Engineer: How does a small protein grip a site that combines an open strand edge, exposed aromatic rings and both kinds of charge? The target is an IrrE N-terminal-like domain-containing protein from Bacteriovoracales.

Target: MIAADEETTSEINEENFHSIINEVTSLYIQEGINQQRSLVIRVADWQVPYYSAWARYEDENDLYTINFWGGFARIPTMTERGFALTVCHEIGHILAGEPRLTLKHSDKMSAEGQSDYFASSKCFKKYQQNFPFPLEVELNPFAASKCLDKFTDSEQLDLCLQTAKAGSDLAAVLSFHGQVENSHFETPDLTEVEETINNSYPSIQCRLDTFLAGALSEYGKNEDLRPKCWYKQD

Starting minibinder: MRSLEDYNIELLKDEEYIENMVALELSLGIENGIEEEALKVIEKIAEELDEEKREKVKKFTEKFLKNGDYVKEI

Here is the predicted structure of the unmutated complex.
């Protein structure tokens, strides 16, 4: 856990913690209404030192909430891109559709990998269009080459590069939280699952691979690049 | 699973944090197949609270297990 008054190398402070949550969420208010899954920011508490951000289905009122504690945002490897992707991930649990959790009390929300794919293929790209990061981005050369091989359109290329950067930043945060070594774009998880991982967490490497797959999907198309490390095609 | 050291006891004196703690522990316990362990953690935390808040922990636990509520962490 990391208290609000502790020193951190995180790019997130109290001001941009709230502004990023509100900016990303604002882009999906109408989609929430259209799906009859209106988004609610219930917890946005900068002071809480614990490492968590979560989506919740509240059965009593049929409500879908997204929730954030400051301790997660203060993780030393966190960036503005990584935190925007975090908010996208939580929205993905509500709006990304199938595959969903199959547990008795949780069949309302999208699976972890589906939320990650929505976050990177749709949500973060929409965020970049509306709240653009600087064009210059320090990105792993392997991921950058993948984006350059895929896209000649300058907007699609920028969305790919920025999203891949966000994916690597968030994966580093997840590795810090999990007390494991960082994942790398160059060494994908080559597991091919026999059935989709609905209820548990894919490996952090598989999550990074999913972020890159989302970055490489053309924005505005329904291209399906979901990695076989968590997703089984029918 | 979170330990008692992972939770700030002063924050758990607030009703909002109590409800969030219960929801997170139970959802993680169910997801990882260790629901019984999650219930033990919740019980230990409740022992550090006054009677009013201890009753709220019990109420939120029963409500969460009865209802279709679910929490998914990043």
């Amino acid at each position: 856990m990391i208290a609000a008054d502790e020193e951190t190398t995180s790019e997130i402070n109290e001001e941009n913690f709230h502004s990023i949550i509100n900016e990303v969420t604002s882009l999906y208010i109408q989609e929430g209404i259209n799906q009859q899954r209106s988004l609610v920011i219930r917890v946005a508490d900068w002071q809480v030192p614990y490492y968590s951000a979560w989506a919740r289905y509240e059965d009593e009122n049929d409500l879908y909430t997204i929730n954030f504690w400051g301790g997660f945002a203060r993780i030393p490897t966190m960036t503005e891109r990584g935190f925007a992707l975090t908010v996208c991930h939580e929205i993905g649990h509500i709006l990304a559709g199938e595959p969903r959790l199959t547990l008795k009390h949780s069949d309302k929300m999208s699976a972890e990998g589906q939320s990650d794919y929505f976050a990177s293929s749709k949500c973060f790209k929409k965020y970049q269009q509306n709240f653009p990061f600087p064009l210059e981005v320090e990105l792993n050369p392997f991921a950058a080459s993948k984006c350059l091989d895929k896209f000649t359109d300058s907007e699609q290329l920028d969305l790919c590069l920025q999203t891949a950067k966000a994916g690597s930043d968030l994966a580093a945060v997840l590795s810090f939280h999990g007390q494991v070594e960082n994942s790398h774009f160059e060494t994908p998880d080559l597991t091919e699952v026999e059935e989709t991982i609905n209820n548990s967490y894919p490996s952090i490497q598989c999550r990074l691979d999913t972020f890159l797959a989302g970055a490489l999907s053309e924005y505005g198309k329904n291209e399906d690049l979901r990695p076989k490390c968590w997703y089984k095609q029918d | 699973m979170r330990s008692l050291e992972d939770y700030n006891i002063e924050l758990l004196k607030d009703e909002e944090y109590i409800e969030n703690m219960v929801a997170l522990e139970l959802s993680l316990g169910i997801e990882n197949g260790i629901e019984e362990e999650a219930l033990k953690v919740i019980e230990k935390i409740a022992e550090e609270l006054d009677e009013e808040k201890r009753e709220k922990v019990k109420k939120f636990t029963e409500k969460f297990l009865k209802n279709g509520d679910y929490v998914k962490e990043i």

Analyst: Everything here about structure and binding comes from computation, not measurement. The binder's tail, Tyr70 to Ile74, pairs with the target's strand from Ala53 to Tyr57, while its second helix lies against the target's Val48, Trp54 and Trp69.

Engineer: The first step edits the binder's tyrosine 17 to phenylalanine, glutamate 31 to lysine and glutamate 73 to serine. What happens?

Analyst: It scores far below the start, which remains the incumbent. Originally, Tyr17 hydrogen-bonds to the target's Asp45, Glu31 rests against its Tyr201, and Glu73 hydrogen-bonds to its Ser52. The variant has no reliably modelled placement, so the loss cannot be traced to one edit.

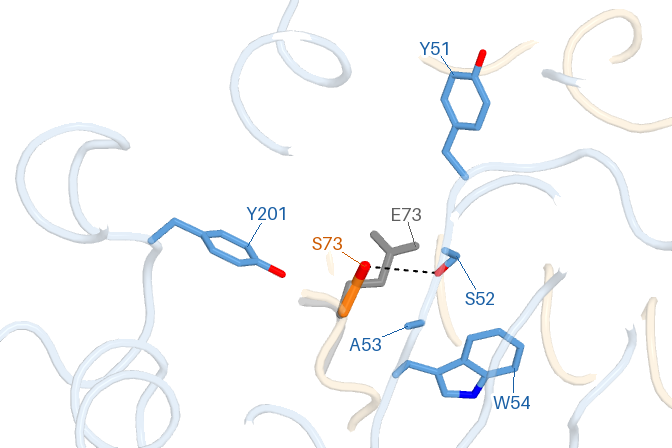
Glutamate 73 to serine near the target's Ser52 and Tyr201, with the old side chain gray, the new orange and the target blue. In every panel, a dashed line is a polar contact in that particular model; the description keeps to bonds found in a majority of the models.

Engineer: And tyrosine 17 to leucine alone?

Analyst: That is predicted to strengthen binding and becomes the incumbent. This second-helix position gives up the hydrogen bond to the target's Asp45, keeps its Val48 and reaches its Trp69. A compact hydrophobic group probably suits this nonpolar patch better than a phenol.

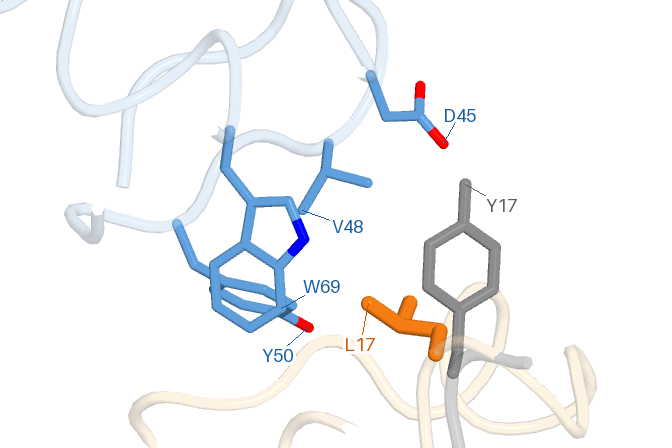
Tyrosine 17 to leucine, with the target's Asp45, Val48 and Trp69.

Engineer: What about methionine 21 to serine, a turn along that helix?

Analyst: It scores below the incumbent. Methionine lies against the target's Tyr50 and Trp69, whereas serine makes no lasting contact, presumably being too short and polar. The binder's Leu11 also leaves the target's Pro49.

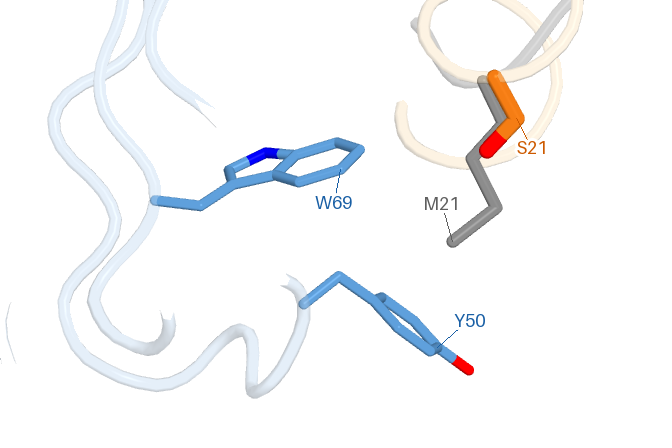
Methionine 21 to serine beside the target's Tyr50 and Trp69.

Engineer: Leucine 17 to phenylalanine?

Analyst: Predicted binding weakens, so leucine stays. The ring adds the target's Tyr50 to its Val48 and Trp69, but the binder's Lys72 loses its salt bridge to the target's Glu112. Both aromatics trail leucine here, suggesting that shape matters more than extra contact.

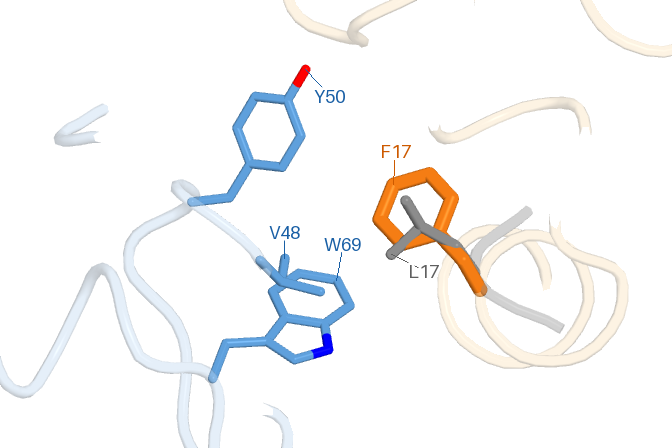
Leucine 17 to phenylalanine among the target's Val48, Tyr50 and Trp69.

Engineer: Take arginine 2 to alanine, aspartate 6 to asparagine and glutamate 73 to lysine.

Analyst: The combination falls below the incumbent. Ala2 loses arginine's hydrogen bond to the backbone of the target's Tyr51, and position 6 only grazes the target either way. Lys73 trades a hydrogen bond with the target's Ser52 for bonds to its Tyr51 backbone and His177. Which edit costs most is unclear.

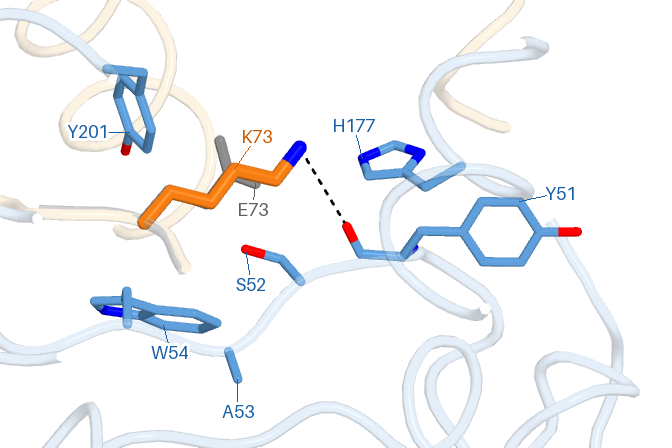
Glutamate 73 to lysine, with the target's Tyr51, Ser52 and His177.

Engineer: How about leucine 24 to asparagine, lysine 72 to leucine and isoleucine 74 to phenylalanine?

Analyst: They are predicted to weaken binding greatly, and no dependable complex emerges. In the incumbent, Leu24 covers the target's Trp54 and Trp69, Lys72 pairs with its Glu112, and Ile74 nestles among its Phe72, Thr86 and His89. Lost hydrophobic cover, lost charge or crowding could each contribute.

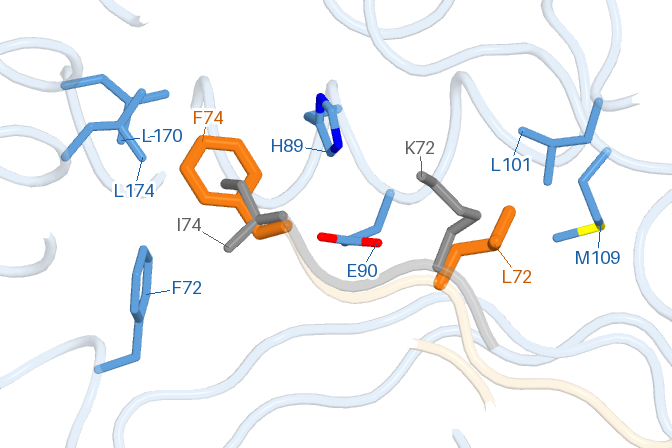
Lysine 72 to leucine and isoleucine 74 to phenylalanine near the target's Phe72, His89 and Met109.

Engineer: Asparagine 67 to threonine, in the loop before the tail?

Analyst: This step scores above the incumbent and replaces it. Asparagine merely brushes the target's Asp59, Glu60 and His105, while threonine settles against Asp59. Its branched side chain may steady the loop leading into the paired strand.

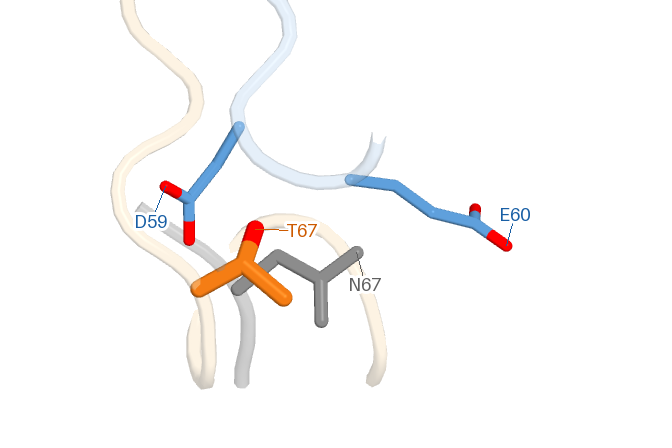
Asparagine 67 to threonine beside the target's Asp59 and Glu60.

Engineer: Next come leucine 12 to phenylalanine, valine 71 to isoleucine and glutamate 73 to valine.

Analyst: Together they score far below the incumbent. Neither residue at 12 holds a contact, and Ile71 keeps valine's target partners, Trp54 and Arg56. Val73 loses the target's Ser52, while the binder's Met21 and Leu24 slip from its Trp69 and Trp54 respectively. The helix may sit less well, though no edit is isolated.

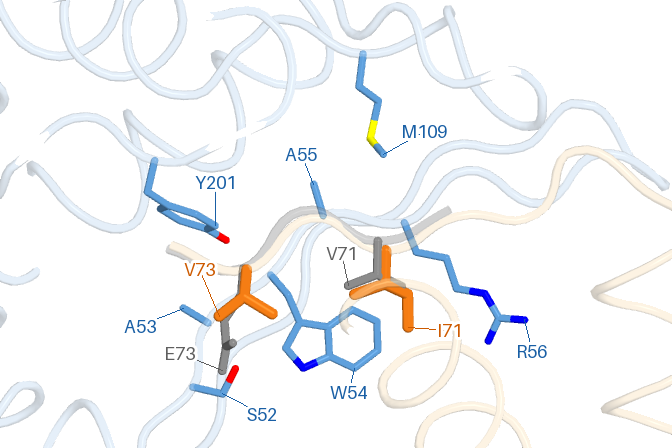
Valine 71 to isoleucine and glutamate 73 to valine, with the target's Ser52, Trp54 and Arg56.

Engineer: What does glutamate 19 to arginine do, on the second helix?

Analyst: Predicted binding is essentially unchanged, and glutamate stays. It has no persistent partner in this incumbent. Arginine forms a salt bridge with the target's Glu58 but approaches its Arg56, so attraction and repulsion may cancel.

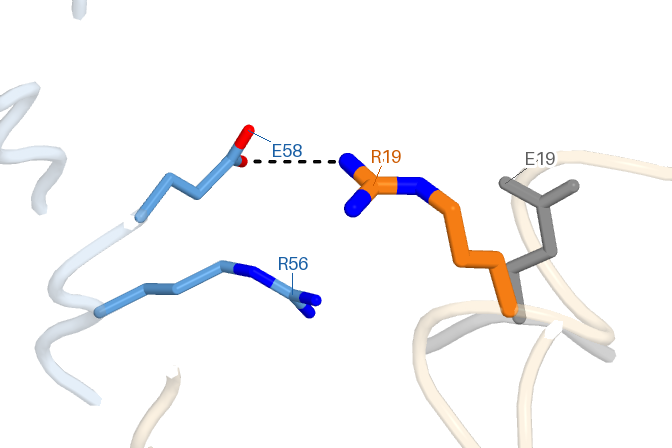
Glutamate 19 to arginine near the target's Arg56 and Glu58.

Engineer: And methionine 21 to tryptophan?

Analyst: It is predicted to weaken binding. Despite its size, tryptophan keeps neither of methionine's contacts with the target's Tyr50 and Trp69. Since serine also loses them, the space seems to favor a flexible, medium-sized hydrophobic chain.

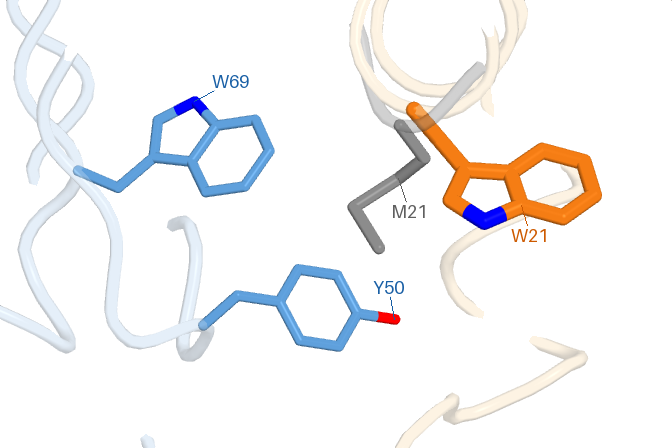
Methionine 21 to tryptophan, with the target's Tyr50 and Trp69.

Engineer: Consider asparagine 8 to aspartate, isoleucine 18 to leucine and asparagine 20 to aspartate.

Analyst: This set is predicted to strengthen binding, and all three edits carry forward. Position 8 keeps its backbone hydrogen bond to the target's Tyr50, and 18 remains without a stable contact. Asp20 leaves the target's Trp69, stays on its Trp54 and gains a salt bridge to its Arg42. That charge pair is a plausible cause, but the edits come together.

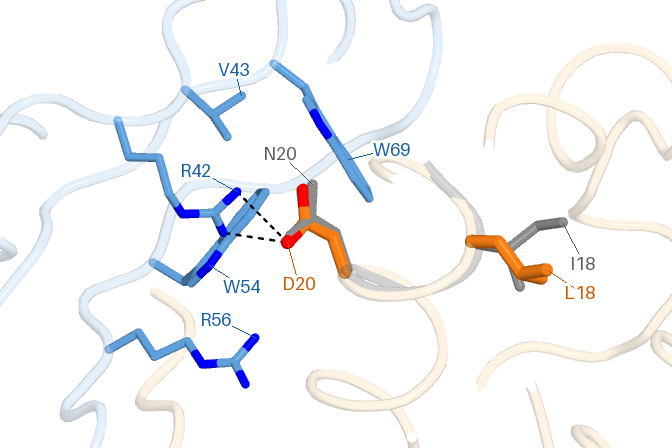
Isoleucine 18 to leucine and asparagine 20 to aspartate, with the target's Arg42, Trp54 and Trp69.

Engineer: Leucine 12 to glutamate, in the first helix?

Analyst: The design scores below the incumbent. Leucine only skims the target's Tyr50, and glutamate has no regular partner. So small a contact change hardly explains the result; leucine might support the binder's own fold.

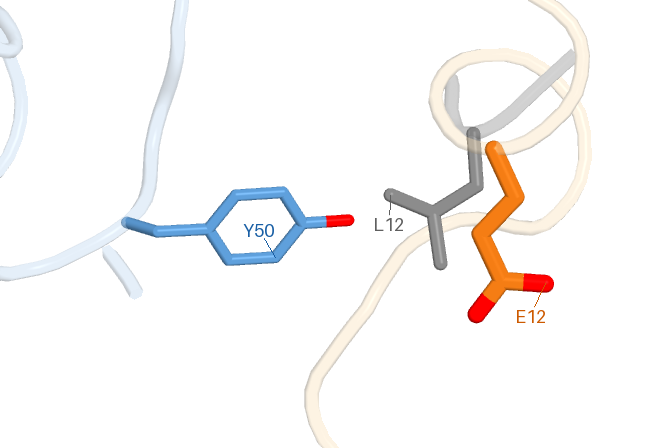
Leucine 12 to glutamate near the target's Tyr50.

Engineer: Does aspartate 8 to glutamate matter?

Analyst: It scores about level, so aspartate remains. Replacing the backbone hydrogen bond, the longer side chain bonds to the target's Tyr50 and touches its Met1. Meanwhile the binder's Tyr7 leaves that tyrosine and its Lys63 loses the target's Glu60, perhaps offsetting any gain.

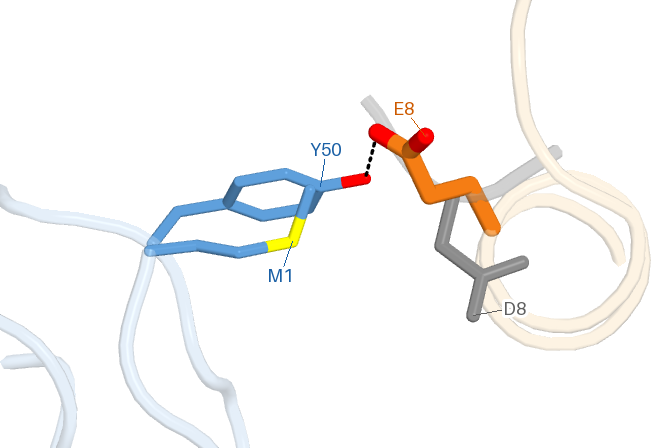
Aspartate 8 to glutamate beside the target's Met1 and Tyr50.

Engineer: Aspartate 6 to arginine?

Analyst: The prediction hardly moves, and the incumbent stands. Both residues sit at the fringe of the target's Met1 and Tyr50, probably too loosely engaged for charge to matter.

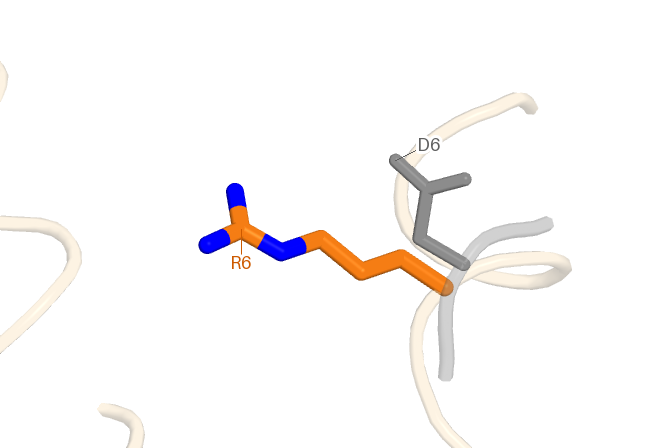
Aspartate 6 to arginine, with no target residue close enough to draw.

Engineer: What about glutamate 19 to arginine with leucine 65 to phenylalanine and valine 71 to isoleucine?

Analyst: Binding is predicted to weaken. In this incumbent, Glu19 pairs with the target's Arg56, whereas Arg19 faces like charges at its Arg42 and Arg56. Position 65 still just brushes the target's His105, and 71 keeps its partners. Repulsion may contribute, although Arg19 alone is neutral in the earlier background.

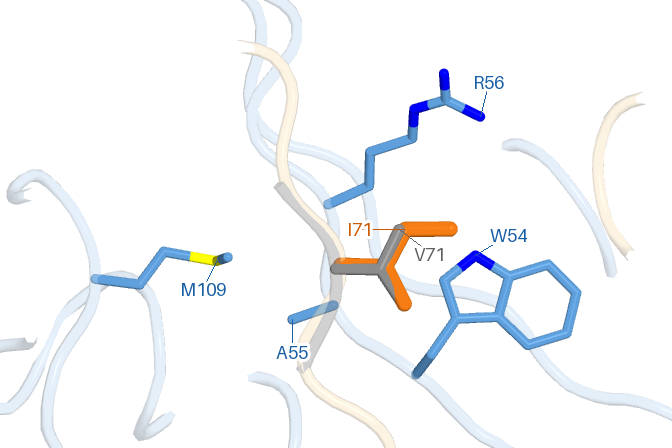
Valine 71 to isoleucine by the target's Trp54 and Arg56.

Engineer: Tyrosine 70 to valine, within the tail strand?

Analyst: It scores roughly the same, and tyrosine is retained. Valine preserves backbone pairing with the target's Tyr57 and contact with its Met109, but loses its Leu101, Leu103 and Ser106. New hydrogen bonds from the backbone of the binder's Phe64 and Thr67 to the target's Lys104 may compensate.

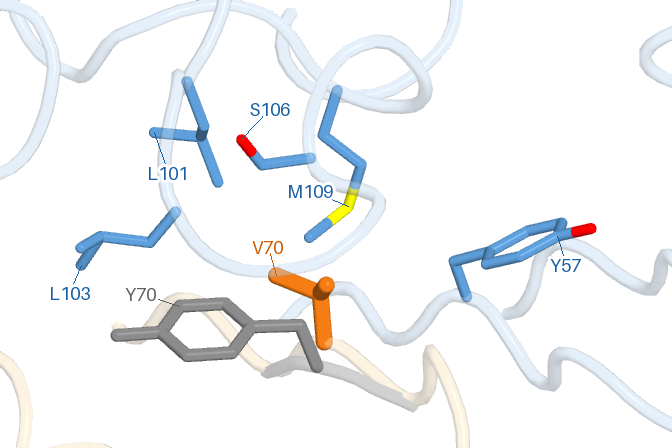
Tyrosine 70 to valine, with the target's Tyr57, Leu101, Leu103 and Met109.

Engineer: And glutamate 19 to arginine, isoleucine 30 to glutamate and valine 71 to isoleucine?

Analyst: That comes in below the incumbent. Arg19 forfeits the salt bridge to the target's Arg56, Glu30 reaches its His105 where isoleucine has no settled contact, and Ile71 again meets its Trp54 and Arg56. Every design with Ile71 scores lower, but it never appears alone.

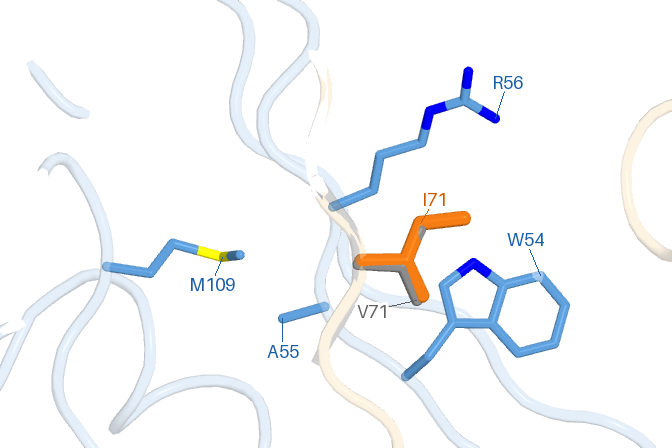
Valine 71 to isoleucine near the target's Trp54, Ala55 and Arg56.

Engineer: Which design comes out best?

Analyst: The one combining Asp8, Leu17, Leu18, Asp20 and Thr67. It scores far above the start, with a confidently predicted interface.

Final minibinder: MRSLEDYDIELLKDEELLEDMVALELSLGIENGIEEEALKVIEKIAEELDEEKREKVKKFTEKFLKTGDYVKEI

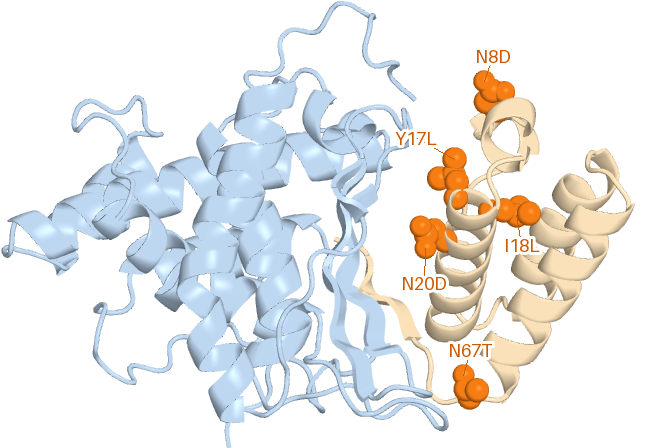
The final complex, target pale blue and binder pale orange, with side chains that differ from the start as orange spheres.

Engineer: So what does this target want?

Analyst: The predictions favor a strand paired along the target's edge, with the binder's Lys72 reaching the target's Glu112, Glu73 bonding to its Ser52, and Ile74 tucked beside its Phe72 and His89. Those side chains change only in groups, so their individual importance is inferred. Binder position 70 accepts tyrosine or valine, and 67 prefers threonine to asparagine.

On the second helix, the predictions favor moderate hydrophobic side chains, Leu17, Met21 and Leu24, toward the target's Val48, Tyr50, Trp54 and Trp69, with acidic Glu19 and Asp20 facing its Arg56 and Arg42. They argue against aromatics at binder position 17, serine or tryptophan at 21, and glutamate at 12, and suggest caution with isoleucine at 71.